# Substitutions in a nanobody against a Chromadorea glutaredoxin domain-containing protein

The target is a glutaredoxin domain-containing protein from Chromadorea.

Target sequence: MGNSPSISGQVFDTEIRNEVNADPVVMYSKKSCGYCKMAKTLLAEAKVDFVEKELDIVAKERPDEYQQYVNGLVYVTRSTTVPQIFICGKYIGGYTELNKLKEARKLLEAVEECA

Starting nanobody, numbered sequentially along the chain: QVQLQESGGGLVQPGGSLRLSCAASGFTGSLDTMYWVRQAPEKGLEWVSTIFLDDGDTYYKDSVKGRFTVSRDNAKNTLYLQMNSLKPEDAAQYYCAATAIYTVVPFAYRGQGTQVTVSS

Co-folded model of the target and the binder:
């Protein structure tokens, strides 16, 4: 995917950084993503509140800016898959990494750093 | 992998109509969104329309609203773009594009395109 004058090559990384720092747990997701559903179930069972940024909604609400928004997300995480999960502004990965954190009994400790 | 093949381009007069087709094949069950994008000579890619495959919601660039309609034939795994009231500014190479459920990247798959030329 290259930059384009008609589809902005801008990278909205500042917006992404603001979003992930605004709440203790932030997850970027897509509506039909199975691992996203598993991650949400994991957080609910652990009684961990989170903010969900559903990319499908972003695409519908901001179709002209969606590419730049996703460019910002990929710039921050270096990942192209969902879910993308942040705890206290730090990218921890997707479902696999979240589950490892839960199994190591470090999930609540991680969230408490900025609570 | 997903393969996309566009067809239906051609030469029309201003005010004319064309219907573009995009045949999708391969592992299409993982797709969640399809798009039409276009590129005029010496210009960048321009988003034209989006269709969400789960609910059929559609979205259009302002300059084509009311003139273009995206639709899908699920039985044939084919995406269409009906283009009416064509203007010279619509002349471009049109690409069908798609993205999968598990990726954030829009336009992860794209065909080779079909040319639309509008001239009097």

All structures and binding effects described here are computed, and none has been measured.

## Asp57Trp, Tyr102Phe, Val104Phe

Carrying Asp57Trp, Tyr102Phe and Val104Phe, the binder is predicted to be greatly impaired relative to the reference (the best design so far, here the start). In the reference, binder Asp57 in CDR2 forms a salt bridge with target Lys60. In CDR3, Tyr102 and Val104 make backbone-to-backbone hydrogen bonds with target Val82 and Thr80 respectively, and Val104 nestles among target Leu55, Val70 and Thr80. The mutant cannot be placed reliably on the target. Phenylalanine may be too large for the valine's site, but the three effects cannot be separated.

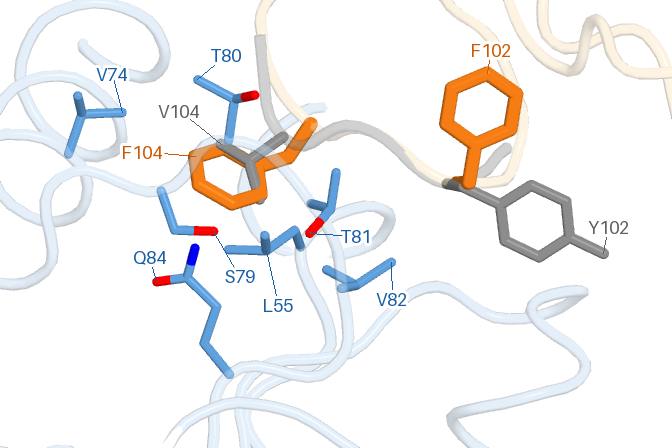
Val104Phe and Tyr102Phe, with old side chains in gray and new ones in orange, near target residues in blue, including Leu55, Thr80 and Val82. Each close-up shows one of several predicted models, with close polar atoms joined by dashes; only those that persist from model to model count as bonds in the text.

## Asp57Lys, Tyr59Asp, Val104Leu

Predicted binding by the Asp57Lys, Tyr59Asp, Val104Leu mutant trails that of the reference. Its bound structure is uncertain, so explanations rest on the old contacts. Lys57 could repel target Lys60, Asp59 lacks the ring that lay against that lysine, and leucine changes the size and branching at position 104.

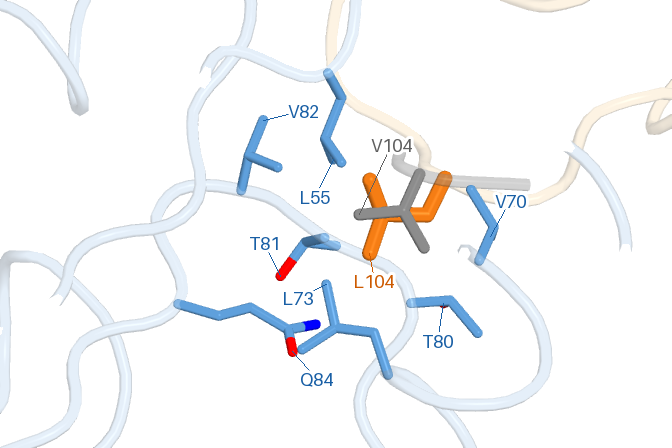
Val104Leu with target Leu55, Val70, Leu73 and Thr80.

## Asp55Gln, Asp57Glu, Val105Tyr

If Asp55Gln, Asp57Glu and Val105Tyr are made, binding is expected to be poorer. Both binder aspartates pair with target Lys60 in the reference, while Val105 rests against target Thr80. No dependable complex emerges. Removing one charge, moving another outward and adding a bulky ring could each contribute.

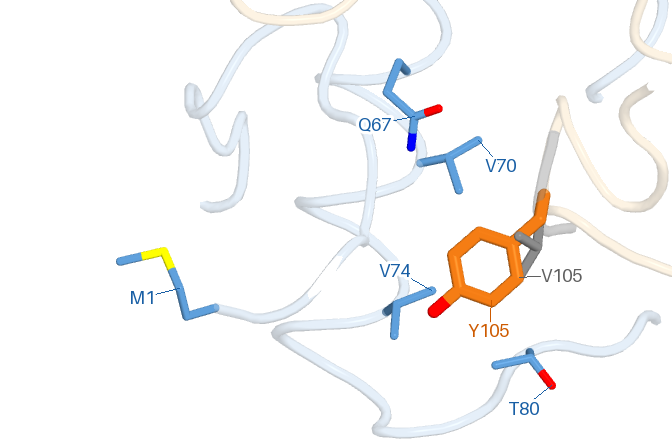
Val105Tyr with target Gln67, Val70, Val74 and Thr80.

## Asp57Tyr, Ile101Phe, Ala108Leu

Next to the reference, the Asp57Tyr, Ile101Phe, Ala108Leu mutant is predicted to bind about equally well, and it is not carried forward. Tyr57 gives up the salt bridge to target Lys60 and finds no lasting partner. Phe101 keeps the contact with target Ser32 but not Cys33, and Leu108 loses a glancing contact with target Met1. The Asp57 salt bridge thus appears dispensable, at least in this combination.

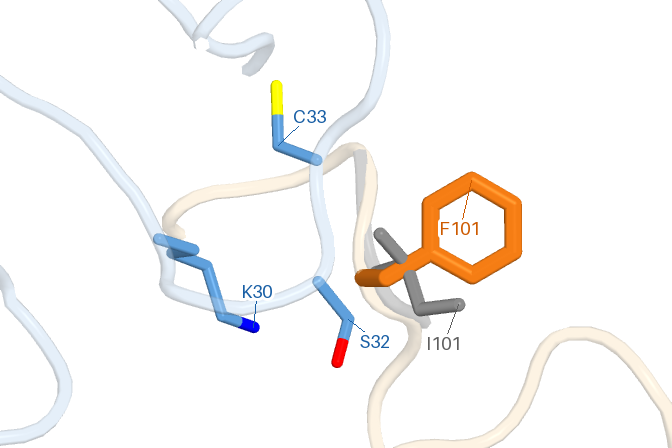
Ile101Phe with target Lys30, Ser32 and Cys33.

## Phe52Tyr, Val104Tyr, Pro106Leu

With Phe52Tyr, Val104Tyr and Pro106Leu, the binder is severely impaired in modelled binding. In the reference, Phe52 lies against target Ala59 and Lys60, and Pro106 against the helical target residues Tyr66, Gln67 and Val70. The mutant's placement is unresolved. Tyrosine may crowd the site of Val104, and losing proline may loosen CDR3.

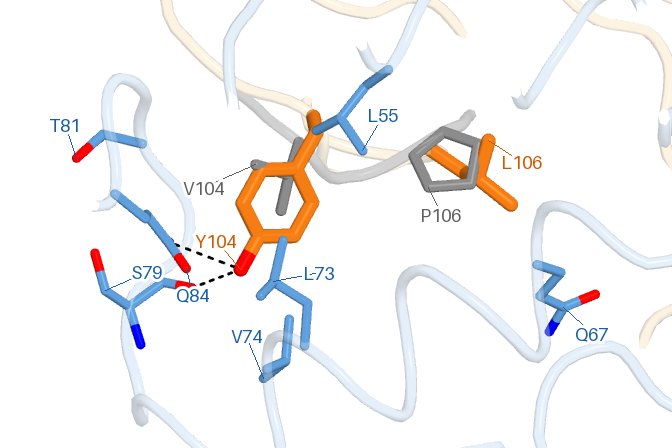
Val104Tyr and Pro106Leu with target Leu55, Gln67, Leu73 and Val74.

## Asp57Glu, Val104Tyr, Pro106Asp

Computed binding by the Asp57Glu, Val104Tyr, Pro106Asp mutant falls far behind that of the reference. Again there is no trustworthy bound structure. Glutamate preserves the charge facing target Lys60, so likelier causes are the large ring at 104 and a carboxylate where proline met the target helix.

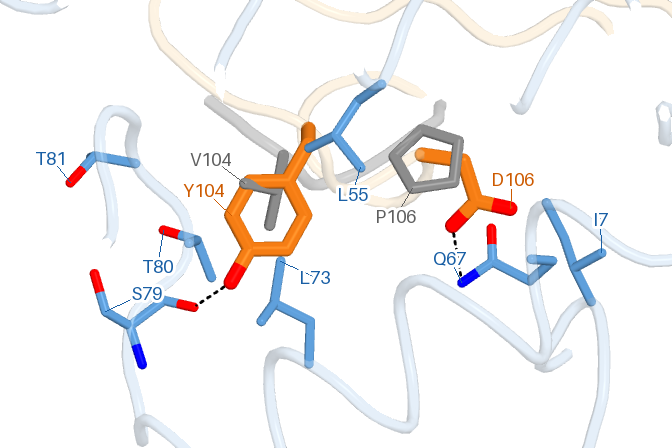
Val104Tyr and Pro106Asp with target Leu55, Gln67, Leu73 and Thr80.

## Asp32Leu, Asp57Ser, Tyr59Phe

If Asp32Leu, Asp57Ser and Tyr59Phe are introduced, binding is expected to be much poorer. Binder Asp32, in CDR1, forms a salt bridge with target Lys30 while sitting near the like charge of target Asp56. Leucine removes both attraction and repulsion, Ser57 has no charge to offer target Lys60, and Phe59 drops a hydroxyl. The mutant's contacts cannot be assigned, but losing both salt bridges is a plausible cost.

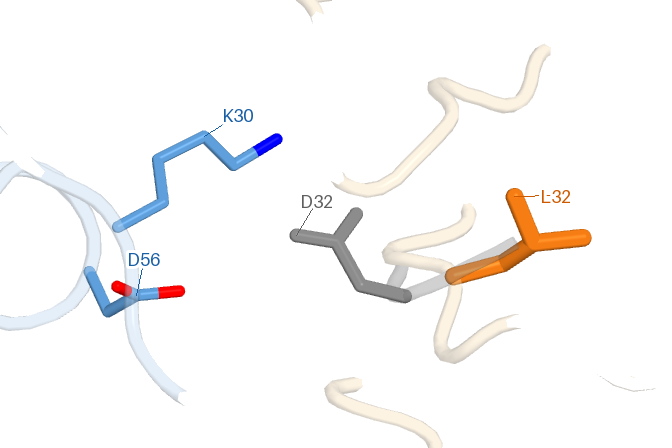
Asp32Leu with target Lys30 and Asp56.

## Tyr102Trp

Compared with the reference, the Tyr102Trp mutant binds about as well in the prediction, and it is not retained. The hydrogen bond to target Val82 survives, as suits a bond between backbones. Elsewhere, binder Tyr59 gains contact with target Pro63 and binder Ile101 loses contact with target Cys33.

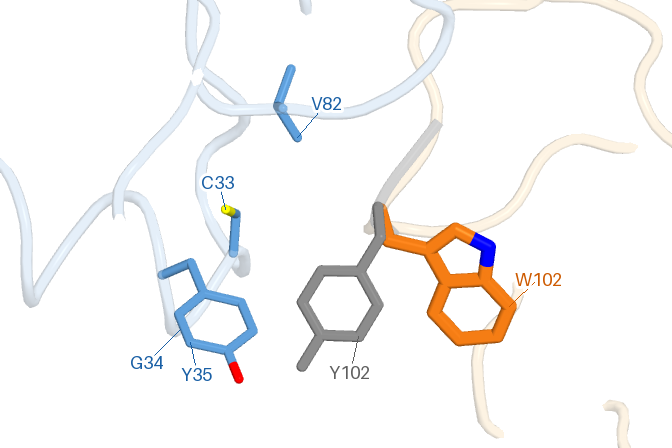
Tyr102Trp with target Cys33, Gly34, Tyr35 and Val82.

## Phe52Asp, Val104Met, Pro106Ser

Carrying Phe52Asp, Val104Met and Pro106Ser, the binder is predicted to be impaired relative to the reference. No clear binding mode is found. Small polar residues at 52 and 106 probably give up nonpolar contact with the target's helical surface, and flexible methionine may fit less neatly than valine.

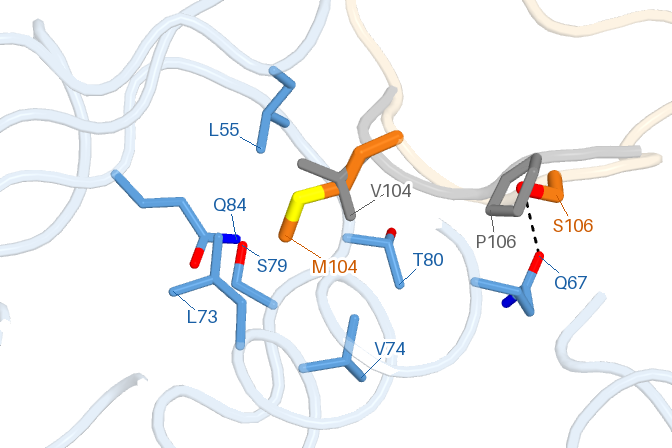
Val104Met and Pro106Ser with target Leu55, Gln67, Val74 and Thr80.

## Phe52Glu, Val104Ile, Ala108Pro

Predicted binding by the Phe52Glu, Val104Ile, Ala108Pro mutant trails the reference by a wide margin, and its position on the target is uncertain. Isoleucine is only slightly larger than valine and cannot be blamed alone. Glu52 removes the ring beside target Ala59 and Lys60, and Pro108 may distort the base of CDR3.

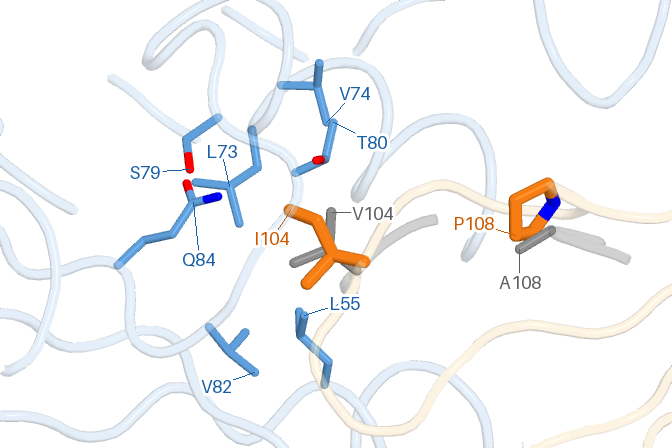
Val104Ile and Ala108Pro with target Leu55, Leu73, Thr80 and Val82.

## Asp32Tyr, Asp54Glu, Ala108Tyr

If Asp32Tyr, Asp54Glu and Ala108Tyr are made, weaker binding is predicted. Tyr32 cannot form the salt bridge to target Lys30, and the longer Glu54 may alter the one to target Lys31. Tyr108 adds bulk where alanine only grazes target Met1. Without a reliable complex, these explanations remain tentative.

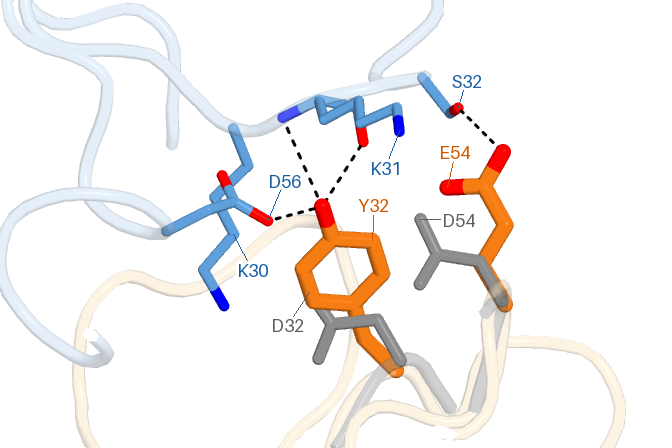
Asp32Tyr and Asp54Glu with target Lys30, Lys31, Ser32 and Asp56.

## Ala100Tyr

Next to the reference, the Ala100Tyr mutant is predicted to bind far better, and it becomes the new reference. The backbone of this CDR3 residue hydrogen-bonds to target Lys30 before and after. Binder Tyr59 gains target Pro63 and binder Ile101 loses target Cys33, but the same shifts accompany Tyr102Trp without benefit, so the contacts do not explain the gain. One possibility is that the ring steadies the loop.

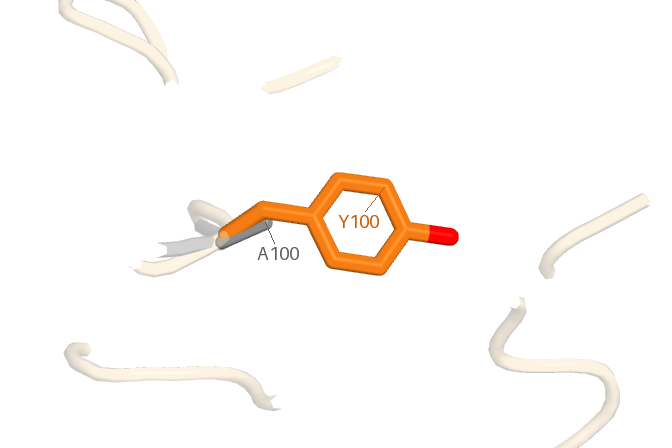
Ala100Tyr, with no target residue close enough to be drawn.

## Tyr59Val, Thr103Gln, Val105Leu

Carrying Tyr59Val, Thr103Gln and Val105Leu on top of Tyr100, the binder is improved in predicted binding, and all three enter the reference. Val59 keeps contact with target Pro63 but not Lys60, and Gln103 preserves the backbone hydrogen bond to target Lys30. Position 105 trades target Thr80 for Val70 and Val74, while binder Val104 adds target Thr81. Leucine's longer reach toward a hydrophobic stretch of helix may help, though no mutant isolates it.

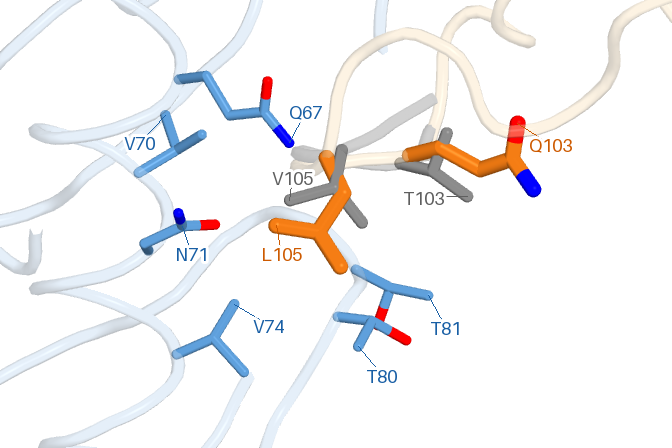
Val105Leu and Thr103Gln with target Val70, Val74, Thr80 and Thr81.

## Thr99Gln, Ile101Ala, Phe107Tyr

Modelled binding by the Thr99Gln, Ile101Ala, Phe107Tyr mutant surpasses that of the reference, which it replaces. Gln99, like threonine, only brushes target Lys30. Ala101 retains a backbone hydrogen bond to target Lys30 and contact with Ser32, but drops Cys33, which Ile101 touches in the outgoing reference. Tyr107 stays against target Gln67 and leaves Ile7. Binder Val104 also loses a backbone hydrogen bond to target Tyr66, and binder Leu105 loses target Val70. These losses do not account for the improvement.

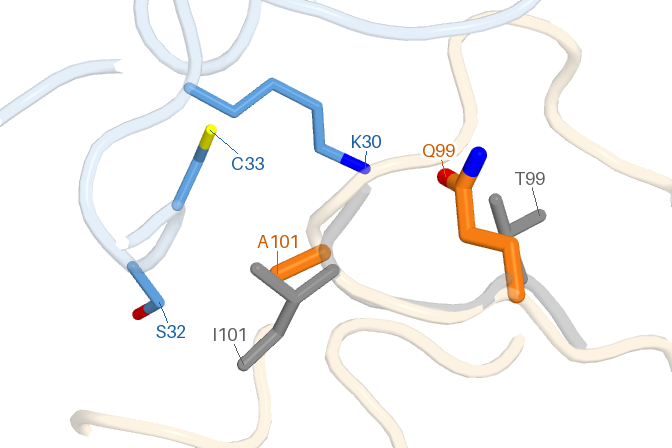
Ile101Ala and Thr99Gln with target Lys30, Ser32 and Cys33.

## Val104Lys

If Val104Lys is made, binding is expected to be far poorer, and the reference stands. Valine sits among target Leu55, Val70, Thr80 and Thr81, with its backbone bonded to Thr80. The mutant has no well-defined placement, but a long, charged side chain presumably suits this largely nonpolar site badly. Here the effect belongs to position 104 alone.

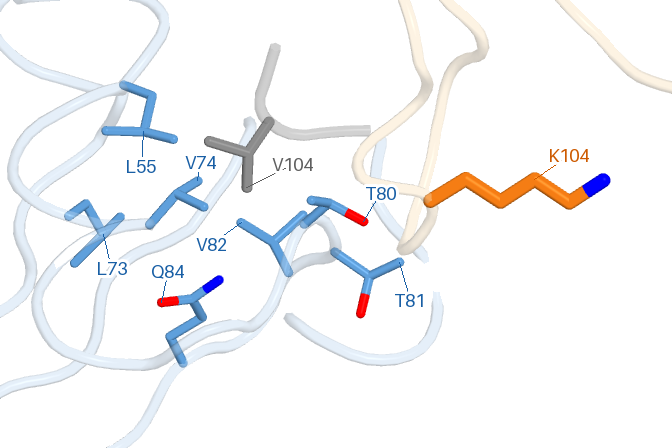
Val104Lys laid onto the reference's pose, with target Leu55, Leu73, Thr80 and Thr81.

## Asp32Ser, Ala101Leu, Tyr107Trp

Next to the reference, the Asp32Ser, Ala101Leu, Tyr107Trp mutant is predicted to bind worse, and it is set aside. Ser32 replaces the salt bridge to target Lys30 with a hydrogen bond and removes the like charge near target Asp56. Leu101 regains target Cys33, Trp107 keeps target Gln67, and binder Leu105 recovers target Val70. The lost charge pairing may outweigh the added packing, although either larger side chain could also be a burden.

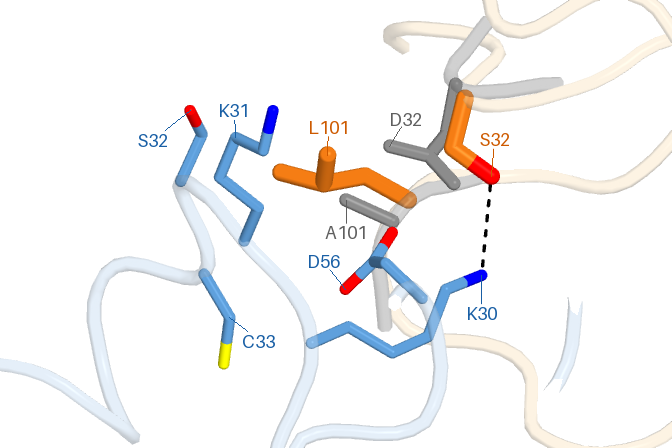
Ala101Leu and Asp32Ser with target Lys30, Ser32, Cys33 and Asp56.

## The resulting design and the target's preferences

The best design carries Tyr59Val, Thr99Gln, Ala100Tyr, Ile101Ala, Thr103Gln, Val105Leu and Phe107Tyr. It is predicted to bind far better than the start, through a confidently modelled interface.

Final sequence: QVQLQESGGGLVQPGGSLRLSCAASGFTGSLDTMYWVRQAPEKGLEWVSTIFLDDGDTVYKDSVKGRFTVSRDNAKNTLYLQMNSLKPEDAAQYYCAAQYAYQVLPYAYRGQGTQVTVSS

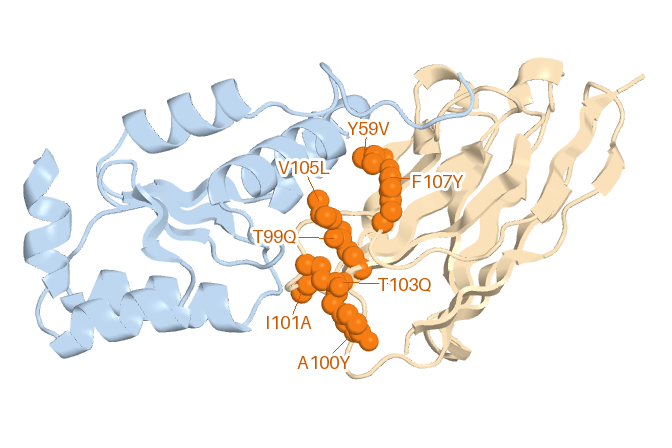
The whole final complex, with the target pale blue, the binder pale orange and the side chains that differ from the start as orange spheres.

The predictions favor a CDR3 that grips the target's loops through its backbone: binder positions 100, 101 and 103 bond to target Lys30, 102 to Val82, and 104 to Thr80. Tyrosine at 100 is the only substitution shown to help by itself, and 102 accepts tyrosine or tryptophan. Compact, hydrophobic valine is favored at 104. Binder Leu105, Pro106 and Tyr107 cover the target's helical Val74, Tyr66 and Gln67, though support for these, as for the small Ala101, comes only from combined substitutions.

Around this core, the predictions favor acidic binder residues facing the target's lysines: Asp32 at Lys30, Asp54 at Lys31, and Asp55 and the apparently replaceable Asp57 at Lys60. Binder Phe52 and framework Trp47 supply aromatic surface against target Ala59, Lys60, Pro63 and Asp64.

The clearest thing to avoid is lysine at 104, and every mutant with another larger residue there also loses predicted binding. Replacing Asp32, Phe52 or Pro106 likewise always accompanies a predicted loss, so they are best kept, although none is changed on its own.